Nanobody mutations against a Desulfovibrio tetratricopeptide repeat protein

The target is a tetratricopeptide repeat protein from Desulfovibrio, possibly just one domain of it: MSEPRTPCPGRCRTLRLVGSLCRGGMRLFDNDESVLAERMQRQALVLVAELGGMPVLEAKIRNNLGVILTCSGRLDEAEAELGRALELIRARIGDGNRVHQIVRMNLRTTLNRQLDRQMGPILAAAV

The starting nanobody, numbered straight along its chain rather than by an antibody scheme: QVQLQESGGGLVQPGGSLRLSCAASGTTLGSNRLGWYRQAPGKERELVASILPSGITIYAESVEGRFTISRDNVKNTLYLQMNSLKPEDTAMYYCRDRSSGSWGQGTQVTVSS

Here is the predicted structure of the unmutated complex.
């Protein structure tokens, strides 16, 4: 009478919850529920920290958070999250991979929007 | 009062190189968010390169692999090394300290044969 082996229930349940928060949060973001989407990504970060740190997973969550923040106009916060994601990716798997390229592209977008915001309000106020 | 002064612009042939400098006063550049921008005649100002406090660098697609942003905290100076210059790089180049919002006055780069 042997039971099928199961993964360690606590750690595996926590990893499943991280995945659910990440995917569910980005689905909410796609449906304009940015406040809840952000909350779910931030909760995922807390859980990853409790697992003892998982740098590449953390970087992917911070990238998601950066995208949400950029689209919400919180561009300085977005820059901080995307910058941290790039540091984690570079440190763990280098900069010659698609994950690093995607996060770098997202950060470039954030930086461009920061510039447009500063130039845009000046132009809009010219009457 | 934060003041930024660009230098190192000029006329250069296609394929040539220039190094721009941005000397800062009234602030210490070490942990500031810094960048180089450019504005060609009749166009909007655009990001060329940025350096974050962590040392992470970001470049516009059009200059990736050709330009290098760096800073020297001892000299309190931001640099832009521009290699393999093309006529489309012709523009007024500005440095900016994004932490203070200050802009330099600009230095002209003209790439022409």
């Amino acid at each position: 009478m042997s039971e099928p082996r199961t993964p360690c229930p606590g750690r595996c349940r926590t990893l499943r919850l991280v995945g659910s928060l990440c995917r569910g949060g980005m689905r909410l973001f796609d449906n304009d529920e940015s406040v809840l989407a952000e909350r779910m990504q931030r909760q995922a970060l807390v859980l990853v920290a409790e697992l003892g740190g998982m740098p590449v997973l953390e970087a992917k969550i911070r990238n998601n958070l950066g995208v949400i923040l950029t689209c919400s106009g919180r561009l300085d916060e977005a820059e901080a999250e995307l910058g941290r994601a790039l540091e984690l990716i570079r440190a763990r798997i280098g900069d010659g991979n698609r994950v690093h390229q995607i996060v770098r592209m997202n950060l470039r977008t954030t930086l461009n929007r920061q510039l447009d915001r500063q130039m845009g309000p000046i132009l809009a106020a010219a009457v | 009062q934060v003041q930024l002064q660009e230098s190192g612009g000029g006329l250069v042939q296609p394929g040539g190189s220039l190094r721009l400098s941005c000397a800062a006063s009234g602030t210490t550049l070490g942990s500031n968010r810094l960048g180089w921008y450019r504005q060609a005649p009749g166009k909007e100002r655009e990001l060329v390169a940025s350096i974050l406090p962590s040392g992470i660098t970001i470049y516009a697609e059009s200059v990736e692999g050709r330009f290098t942003i760096s800073r020297d905290n001892v000299k309190n100076t931001l640099y832009l090394q521009m290699n393999s210059l093309k006529p489309e790089d012709t523009a007024m180049y500005y440095c900016r300290d994004r932490s203070s919002g200050s802009w330099g006055q600009g230095t002209q780069v003209t790439v022409s044969s």

Nothing here rests on binding measurements, as every structure and outcome is a computed prediction.

1. The first mutant changed I to N at position 56 and Y to I at position 59, both in the nanobody's CDR2. I56 had rested against the target's L86 and E87, while Y59 had hydrogen-bonded through its backbone to target R108. The mutant ranked lower than the start. I59 kept the backbone bond, which needs no particular side chain, but N56 touched only L86, and binder S54 lost its hold on E87. Weaker contact around E87 may have been the cost.

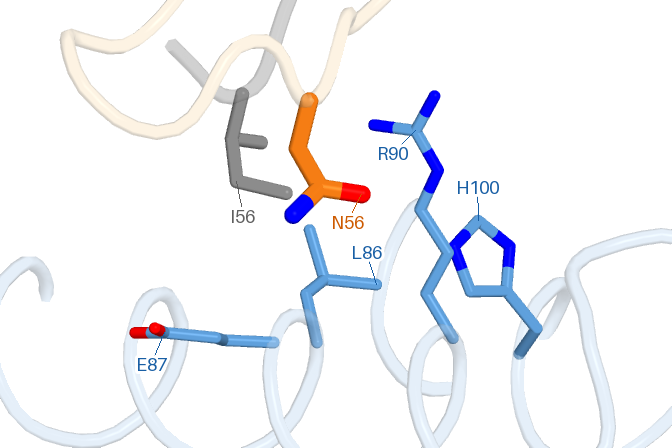
I to N at position 56 near target L86, E87, R90 and H100, with the old side chain gray, the new one orange and target residues blue. In every panel, a dashed line is a polar contact in that particular model; the description keeps to bonds found in a majority of the models.

2. Next came S to D at position 50, L to V at 52 and I to Q at 56 in CDR2, plus R to A at 98 in CDR3. On the target, S50 had grazed L111, L52 had packed against E79, I56 had met L86 and E87, and R98 had formed a salt bridge with E79 and a hydrogen bond with Q114. This ranked far lower, with no reliable pose. Removing a positive charge and adding a negative one plausibly suited the acidic E79 region poorly.

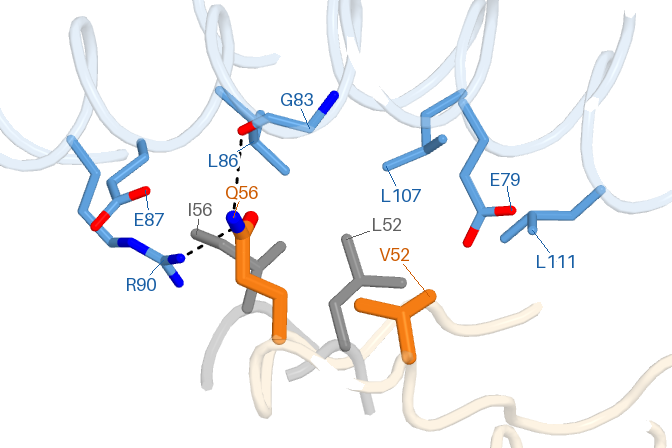
I to Q at position 56 and L to V at 52, with target E79, L86, E87 and L107.

3. S to R at position 54 replaced a CDR2 serine that had touched and hydrogen-bonded to target E87. The ranking stayed about level, and the start remained the best design so far. R54 made a salt bridge with E87 but also lay near the target's R84, so attraction and repulsion may have cancelled.

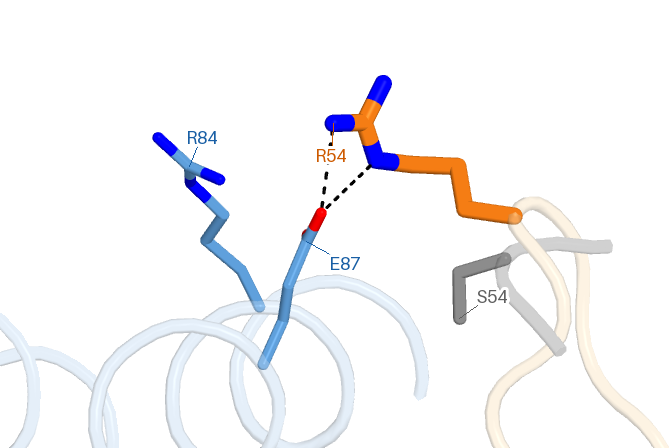
S to R at position 54, with target R84 and E87.

4. L to E at position 52 changed the leucine lying against target E79. On its own, it sent the design far lower in the ranking. The new carboxylate sat close to that of E79, so charge repulsion in place of nonpolar packing was the likely reason.

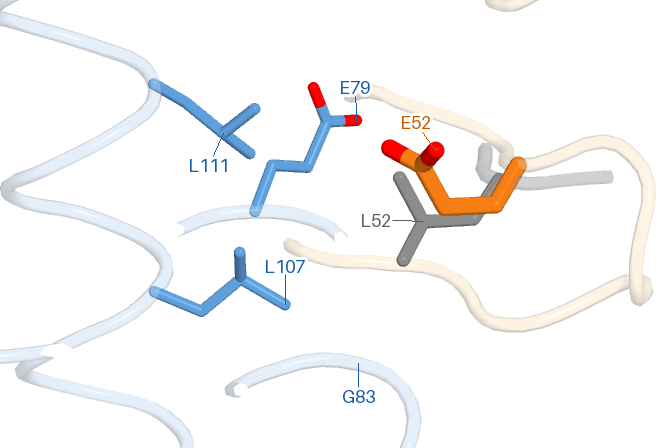
L to E at position 52, with target E79, G83, L107 and L111.

5. This mutant paired I to N at position 58 in CDR2 with R to K at 96 in CDR3. I58 had nestled among target R104, L107, R108 and L111, and R96 had hydrogen-bonded to target Q118. It ranked far lower and could not be placed with confidence. Asparagine seemed a poor partner for leucines and the aliphatic stems of arginines, though the lysine may have contributed.

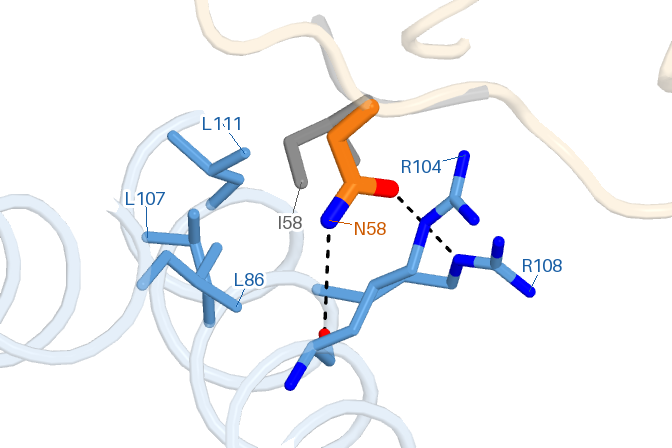
I to N at position 58, with target L86, R104, L107, R108 and L111.

6. R to M at position 33 in CDR1 came with I to F at 58, Y to S at 59 and R to Q at 98. R33 had salt-bridged to target D76 and E79, and R98 had reached E79 and Q114. I58 had occupied the patch around target L107, with the Y59 backbone bonded to R108. The result ranked far lower, without a dependable pose. Losing both positive charges facing the acidic residues was a plausible cause, and the CDR2 mutations could not be judged separately.

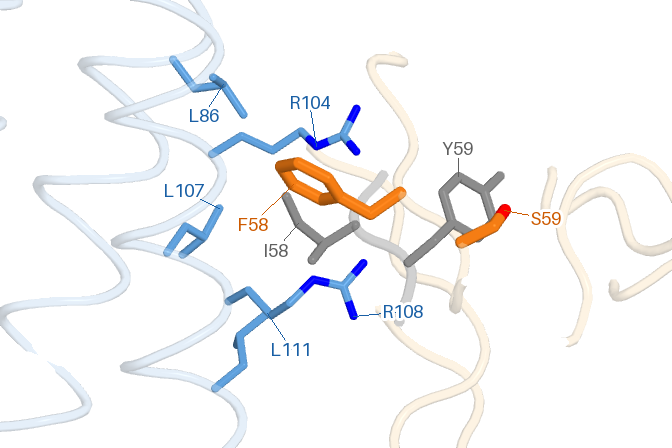
I to F at position 58 and Y to S at 59, with target R104, L107, R108 and L111.

7. R to Y at position 33 and R to S at 98 replaced just the arginines that had paired with target E79, and in R33's case also D76. Again the design ranked far lower and no convincing complex emerged. With CDR2 untouched, this strengthened the inference that the acidic patch needed a positive partner.

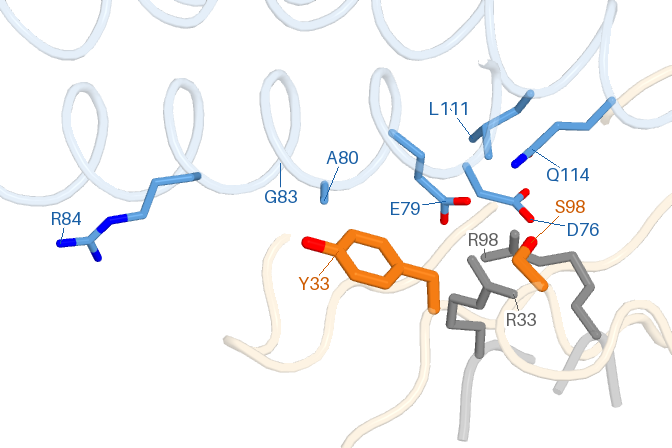
R to Y at position 33 and R to S at 98, with target D76, E79 and Q114.

8. L to P at position 52 and Y to R at 59 altered the residues that had packed against target E79 and made the backbone bond to target R108. A far lower ranking followed, with the pose uncertain. Proline may have distorted CDR2, or the arginine may have been repelled by the target's R104 and R108.

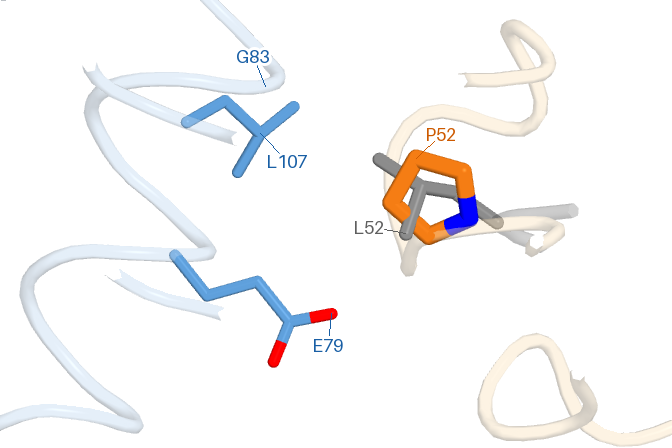
L to P at position 52, with target E79, G83 and L107.

9. I to H at position 58 was combined with R to K at 96. The old residues had contacted the target's patch around L107 and L111 and its Q118, respectively. This pair ranked far lower, and no pose was trustworthy. Histidine, like asparagine, may have been too polar for the patch, but K96 accompanied both and remained a suspect.

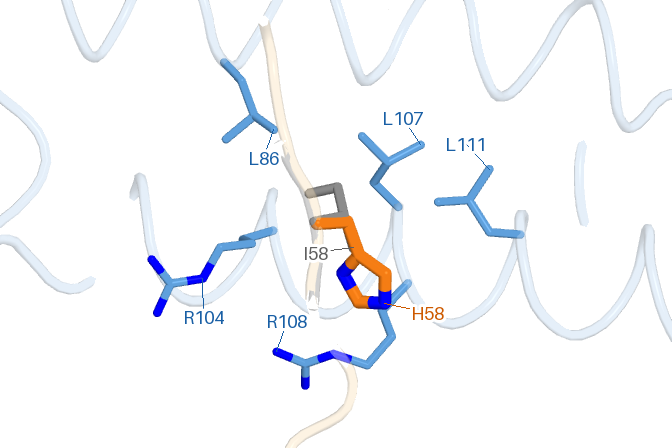
I to H at position 58, overlaid on the earlier design's pose, with target R104, L107, R108 and L111.

10. R to N at position 96 shortened the CDR3 side chain that had hydrogen-bonded to target Q118. The mutant ranked higher and became the best design so far. N96 only brushed Q118, so the contacts did not explain the gain, although they suggested that the arginine's bond was dispensable.

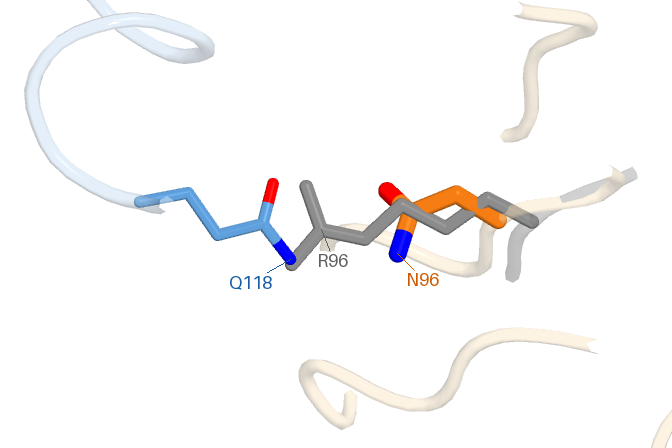
R to N at position 96, with target Q118.

11. On that new background, N to R at position 96 was joined by R to Q at 98. N96 had skimmed target Q118, while R98 had engaged E79 and Q114. The combination ranked far lower and lacked a credible pose. It was simply the starting sequence with Q98, and the start had been placed confidently, which pointed to the lost charge at 98. Glutamine can hydrogen-bond but cannot make a salt bridge.

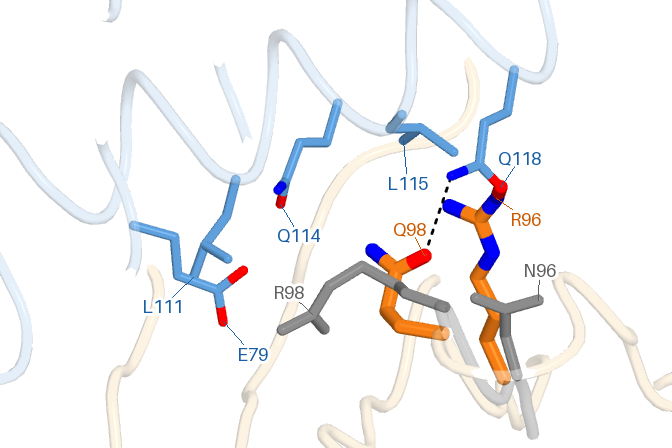
R to Q at position 98 and N to R at 96, with target E79, Q114 and Q118.

12. Here the mutations were S to A at position 50, S to Y at 54, I to S at 56 and R to K at 98. On the target, S50 had lightly touched L111, S54 had bonded to E87, I56 had leaned on L86 and E87, and R98 had reached E79 and Q114. The mutant ranked about the same and was not kept. A50 and Y54 made little contact, but S56 hydrogen-bonded to target E87 and R90, and K98 salt-bridged to D76 and E79. Binder R33 traded D76 for L111 and Q114. Lysine apparently supplied the needed charge, and the new polar bonds may have offset lost packing.

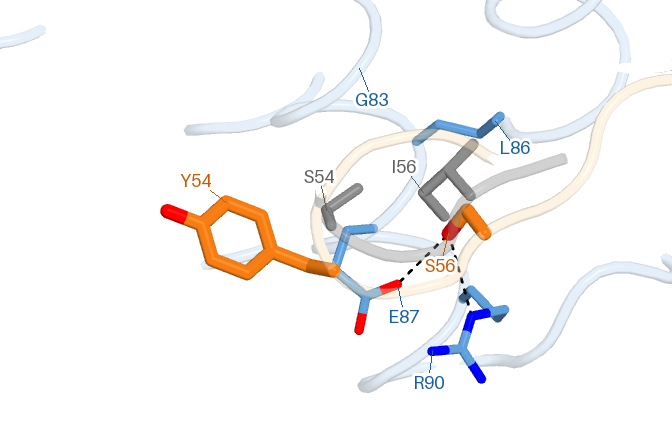
I to S at position 56 and S to Y at 54, with target G83, L86, E87 and R90.

13. I to V at position 56 and I to F at 58 resized the isoleucines facing target L86 and E87 and the patch around L107. This ranked higher, and both mutations were carried forward. V56 packed against E87, while F58 lay among R104, L107, R108 and L111. The binder's T57 backbone gained a bond to target R90, its Y59 backbone switched from R108 to R104, and N96 bonded to Q118. Binder S54 and E64 lost their links to E87 and R108. The ring may have filled the patch better and reseated the strand, but the credit belonged to the pair.

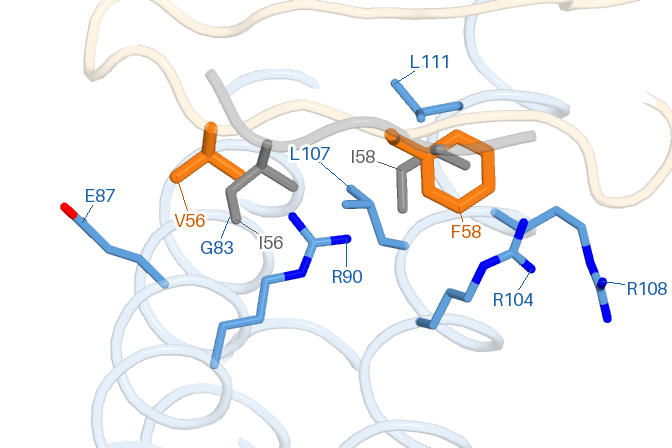
I to F at position 58 and I to V at 56, with target E87, R90, R104, L107, R108 and L111.

14. R to Y at position 33 was then tested alone, on a design where R33 had packed against target E79. It ranked lower. Y33 still packed there, while framework W103 lost contact with target Q118. A positive charge near the acidic patch probably helped even without a steady salt bridge.

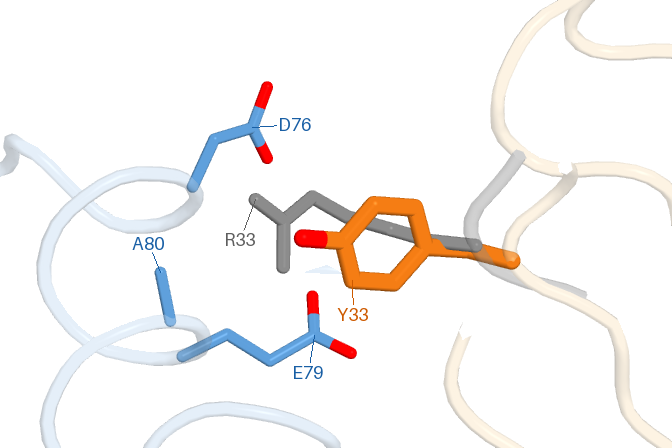
R to Y at position 33, with target D76, E79 and A80.

15. V to A at position 56 and F to L at 58 trimmed the side chains resting on target E87 and the L107 patch. The design ranked far lower. L58 reached the same residues as phenylalanine, but A56 hardly met E87. The backbone bonds to target R90 and R104 disappeared, and Y59 returned to R108. The smaller pair seemingly could not hold the strand in its new seat.

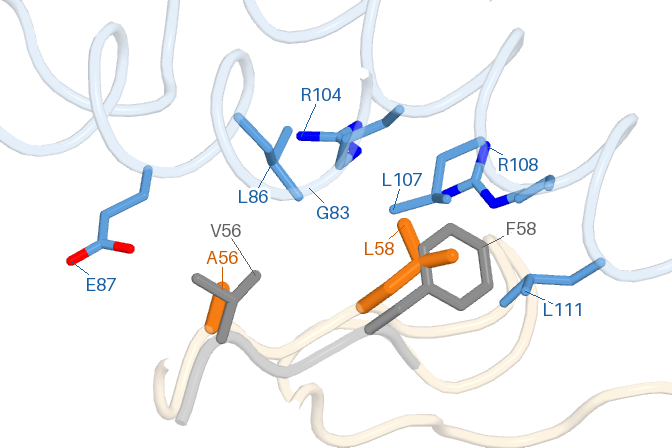
F to L at position 58 and V to A at 56, with target E87, R104, L107, R108 and L111.

16. This mutant carried G to S at position 30 in CDR1, V to I at 56, F to I at 58 and N to R at 96. G30 had made no lasting contact, V56 and F58 had lain on target E87 and the L107 patch, and N96 had bonded to Q118. It ranked far lower. S30 made no lasting contact either, I56 regained L86, R96 engaged Q118, and I58 missed R104. The backbone bonds to R90 and R104 were lost again. Apart from S30 this was the starting sequence, so the drop probably reflected undoing the earlier gains.

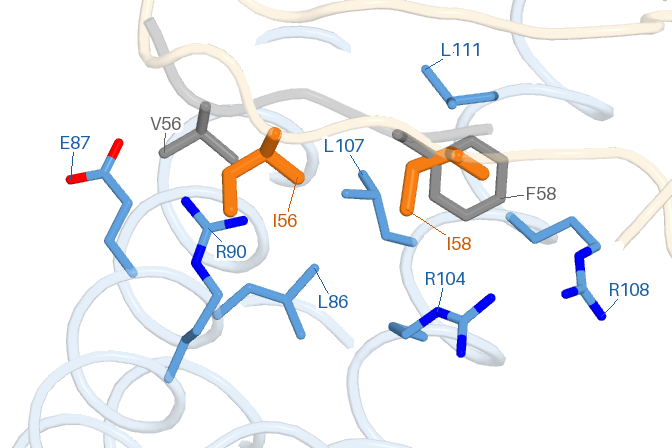
F to I at position 58 and V to I at 56, with target L86, E87, R90, R104, L107 and L111.

17. L to K at position 52 and V to N at 56 replaced the nonpolar residues against target E79 and E87. The ranking came out far lower, with no settled pose. Although lysine could in principle pair with E79, position 52 may have needed leucine's shape and nonpolar surface more. N56 could also have been responsible.

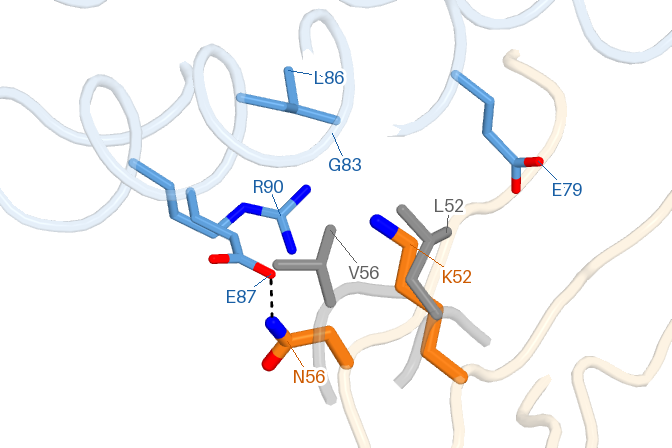
V to N at position 56 and L to K at 52, with target E79, L86, E87 and R90.

18. S to N at position 54 came with three CDR3 mutations: R to K at 98, S to N at 99 and G to N at 101. S54 and G101 had only grazed target E87 and Q118, and S99 had made no regular contact. R98 had salt-bridged to E79 and packed against L111 and Q114. The mutant ranked higher, taking over as the best design so far. N54 hydrogen-bonded to the backbone of target G83, N101 bonded to Q118, and K98 paired with D76 while still touching Q114. N99 stayed off the target. Binder R33, L52 and V56 gained contacts with Q114, L107 and L86, respectively. Extra hydrogen bonds with the charge preserved were a likely reason, though no mutation was isolated.

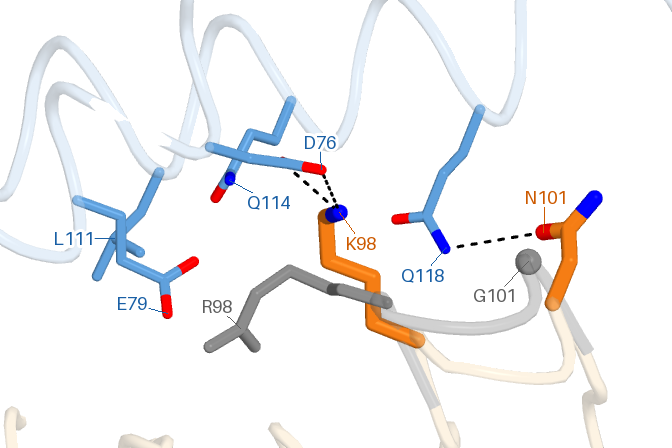
R to K at position 98 and G to N at 101, with target D76, E79, Q114 and Q118.

19. P to M at position 53 and N to D at 54 changed CDR2 where P53 had just reached target E79 and N54 had bonded to the G83 backbone. This ranked lower and was set aside. M53 packed against target D76, E79 and A80 and made a backbone bond to E79, while D54 salt-bridged to R84. The G83 bond went, as did binder R33's contacts with E79 and Q114, although R33 picked up D76. Aspartate lacks asparagine's side-chain donor, and removing proline may have loosened the loop, but the contacts alone did not settle the cause.

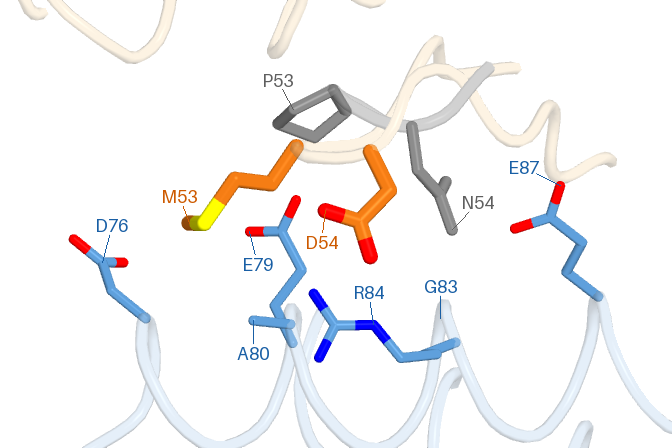
N to D at position 54 and P to M at 53, with target D76, E79, A80, G83 and R84.

The best design overall was mutant 18, which ranked far higher than the start and had a confidently predicted interface. Its new residues were N54, V56, F58, N96, K98, N99 and N101: QVQLQESGGGLVQPGGSLRLSCAASGTTLGSNRLGWYRQAPGKERELVASILPNGVTFYAESVEGRFTISRDNVKNTLYLQMNSLKPEDTAMYYCNDKNSNSWGQGTQVTVSS

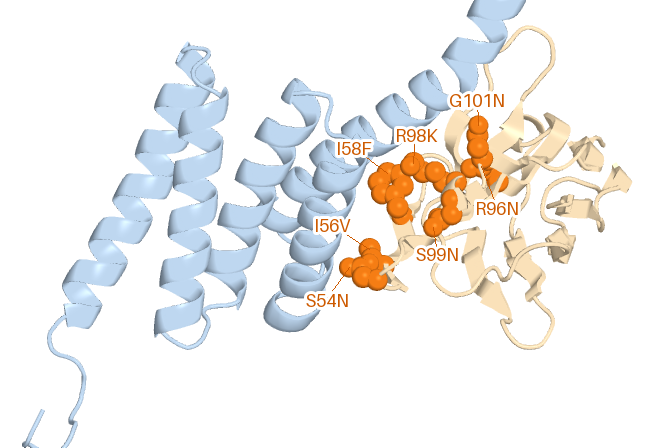
The whole final complex, with the target pale blue, the binder pale orange and side chains that differ from the start as orange spheres.

For this target, the predictions favored positive charge facing its D76 and E79, with arginine at binder position 33 and arginine or lysine at 98. They favored leucine at 52, and valine at 56 together with phenylalanine at 58 against the target's L86, E87 and the patch around L107 and L111. That pair came with backbone bonds from binder T57 and Y59 to target R90 and R104. Asparagine was preferred to arginine at 96, and asparagines at 54 and 101 offered hydrogen bonds to target G83 and Q118. The unmutated framework residues L47, Y37, W103 and R45 covered target L111, L115 and M119, while binder E64 paired with R104.

The predictions argued most directly against an acid at 52, a neutral residue at 98 and tyrosine at 33. Polar residues at 58 and shrinking 56 and 58 together also looked unfavorable, though these were only tested in combinations.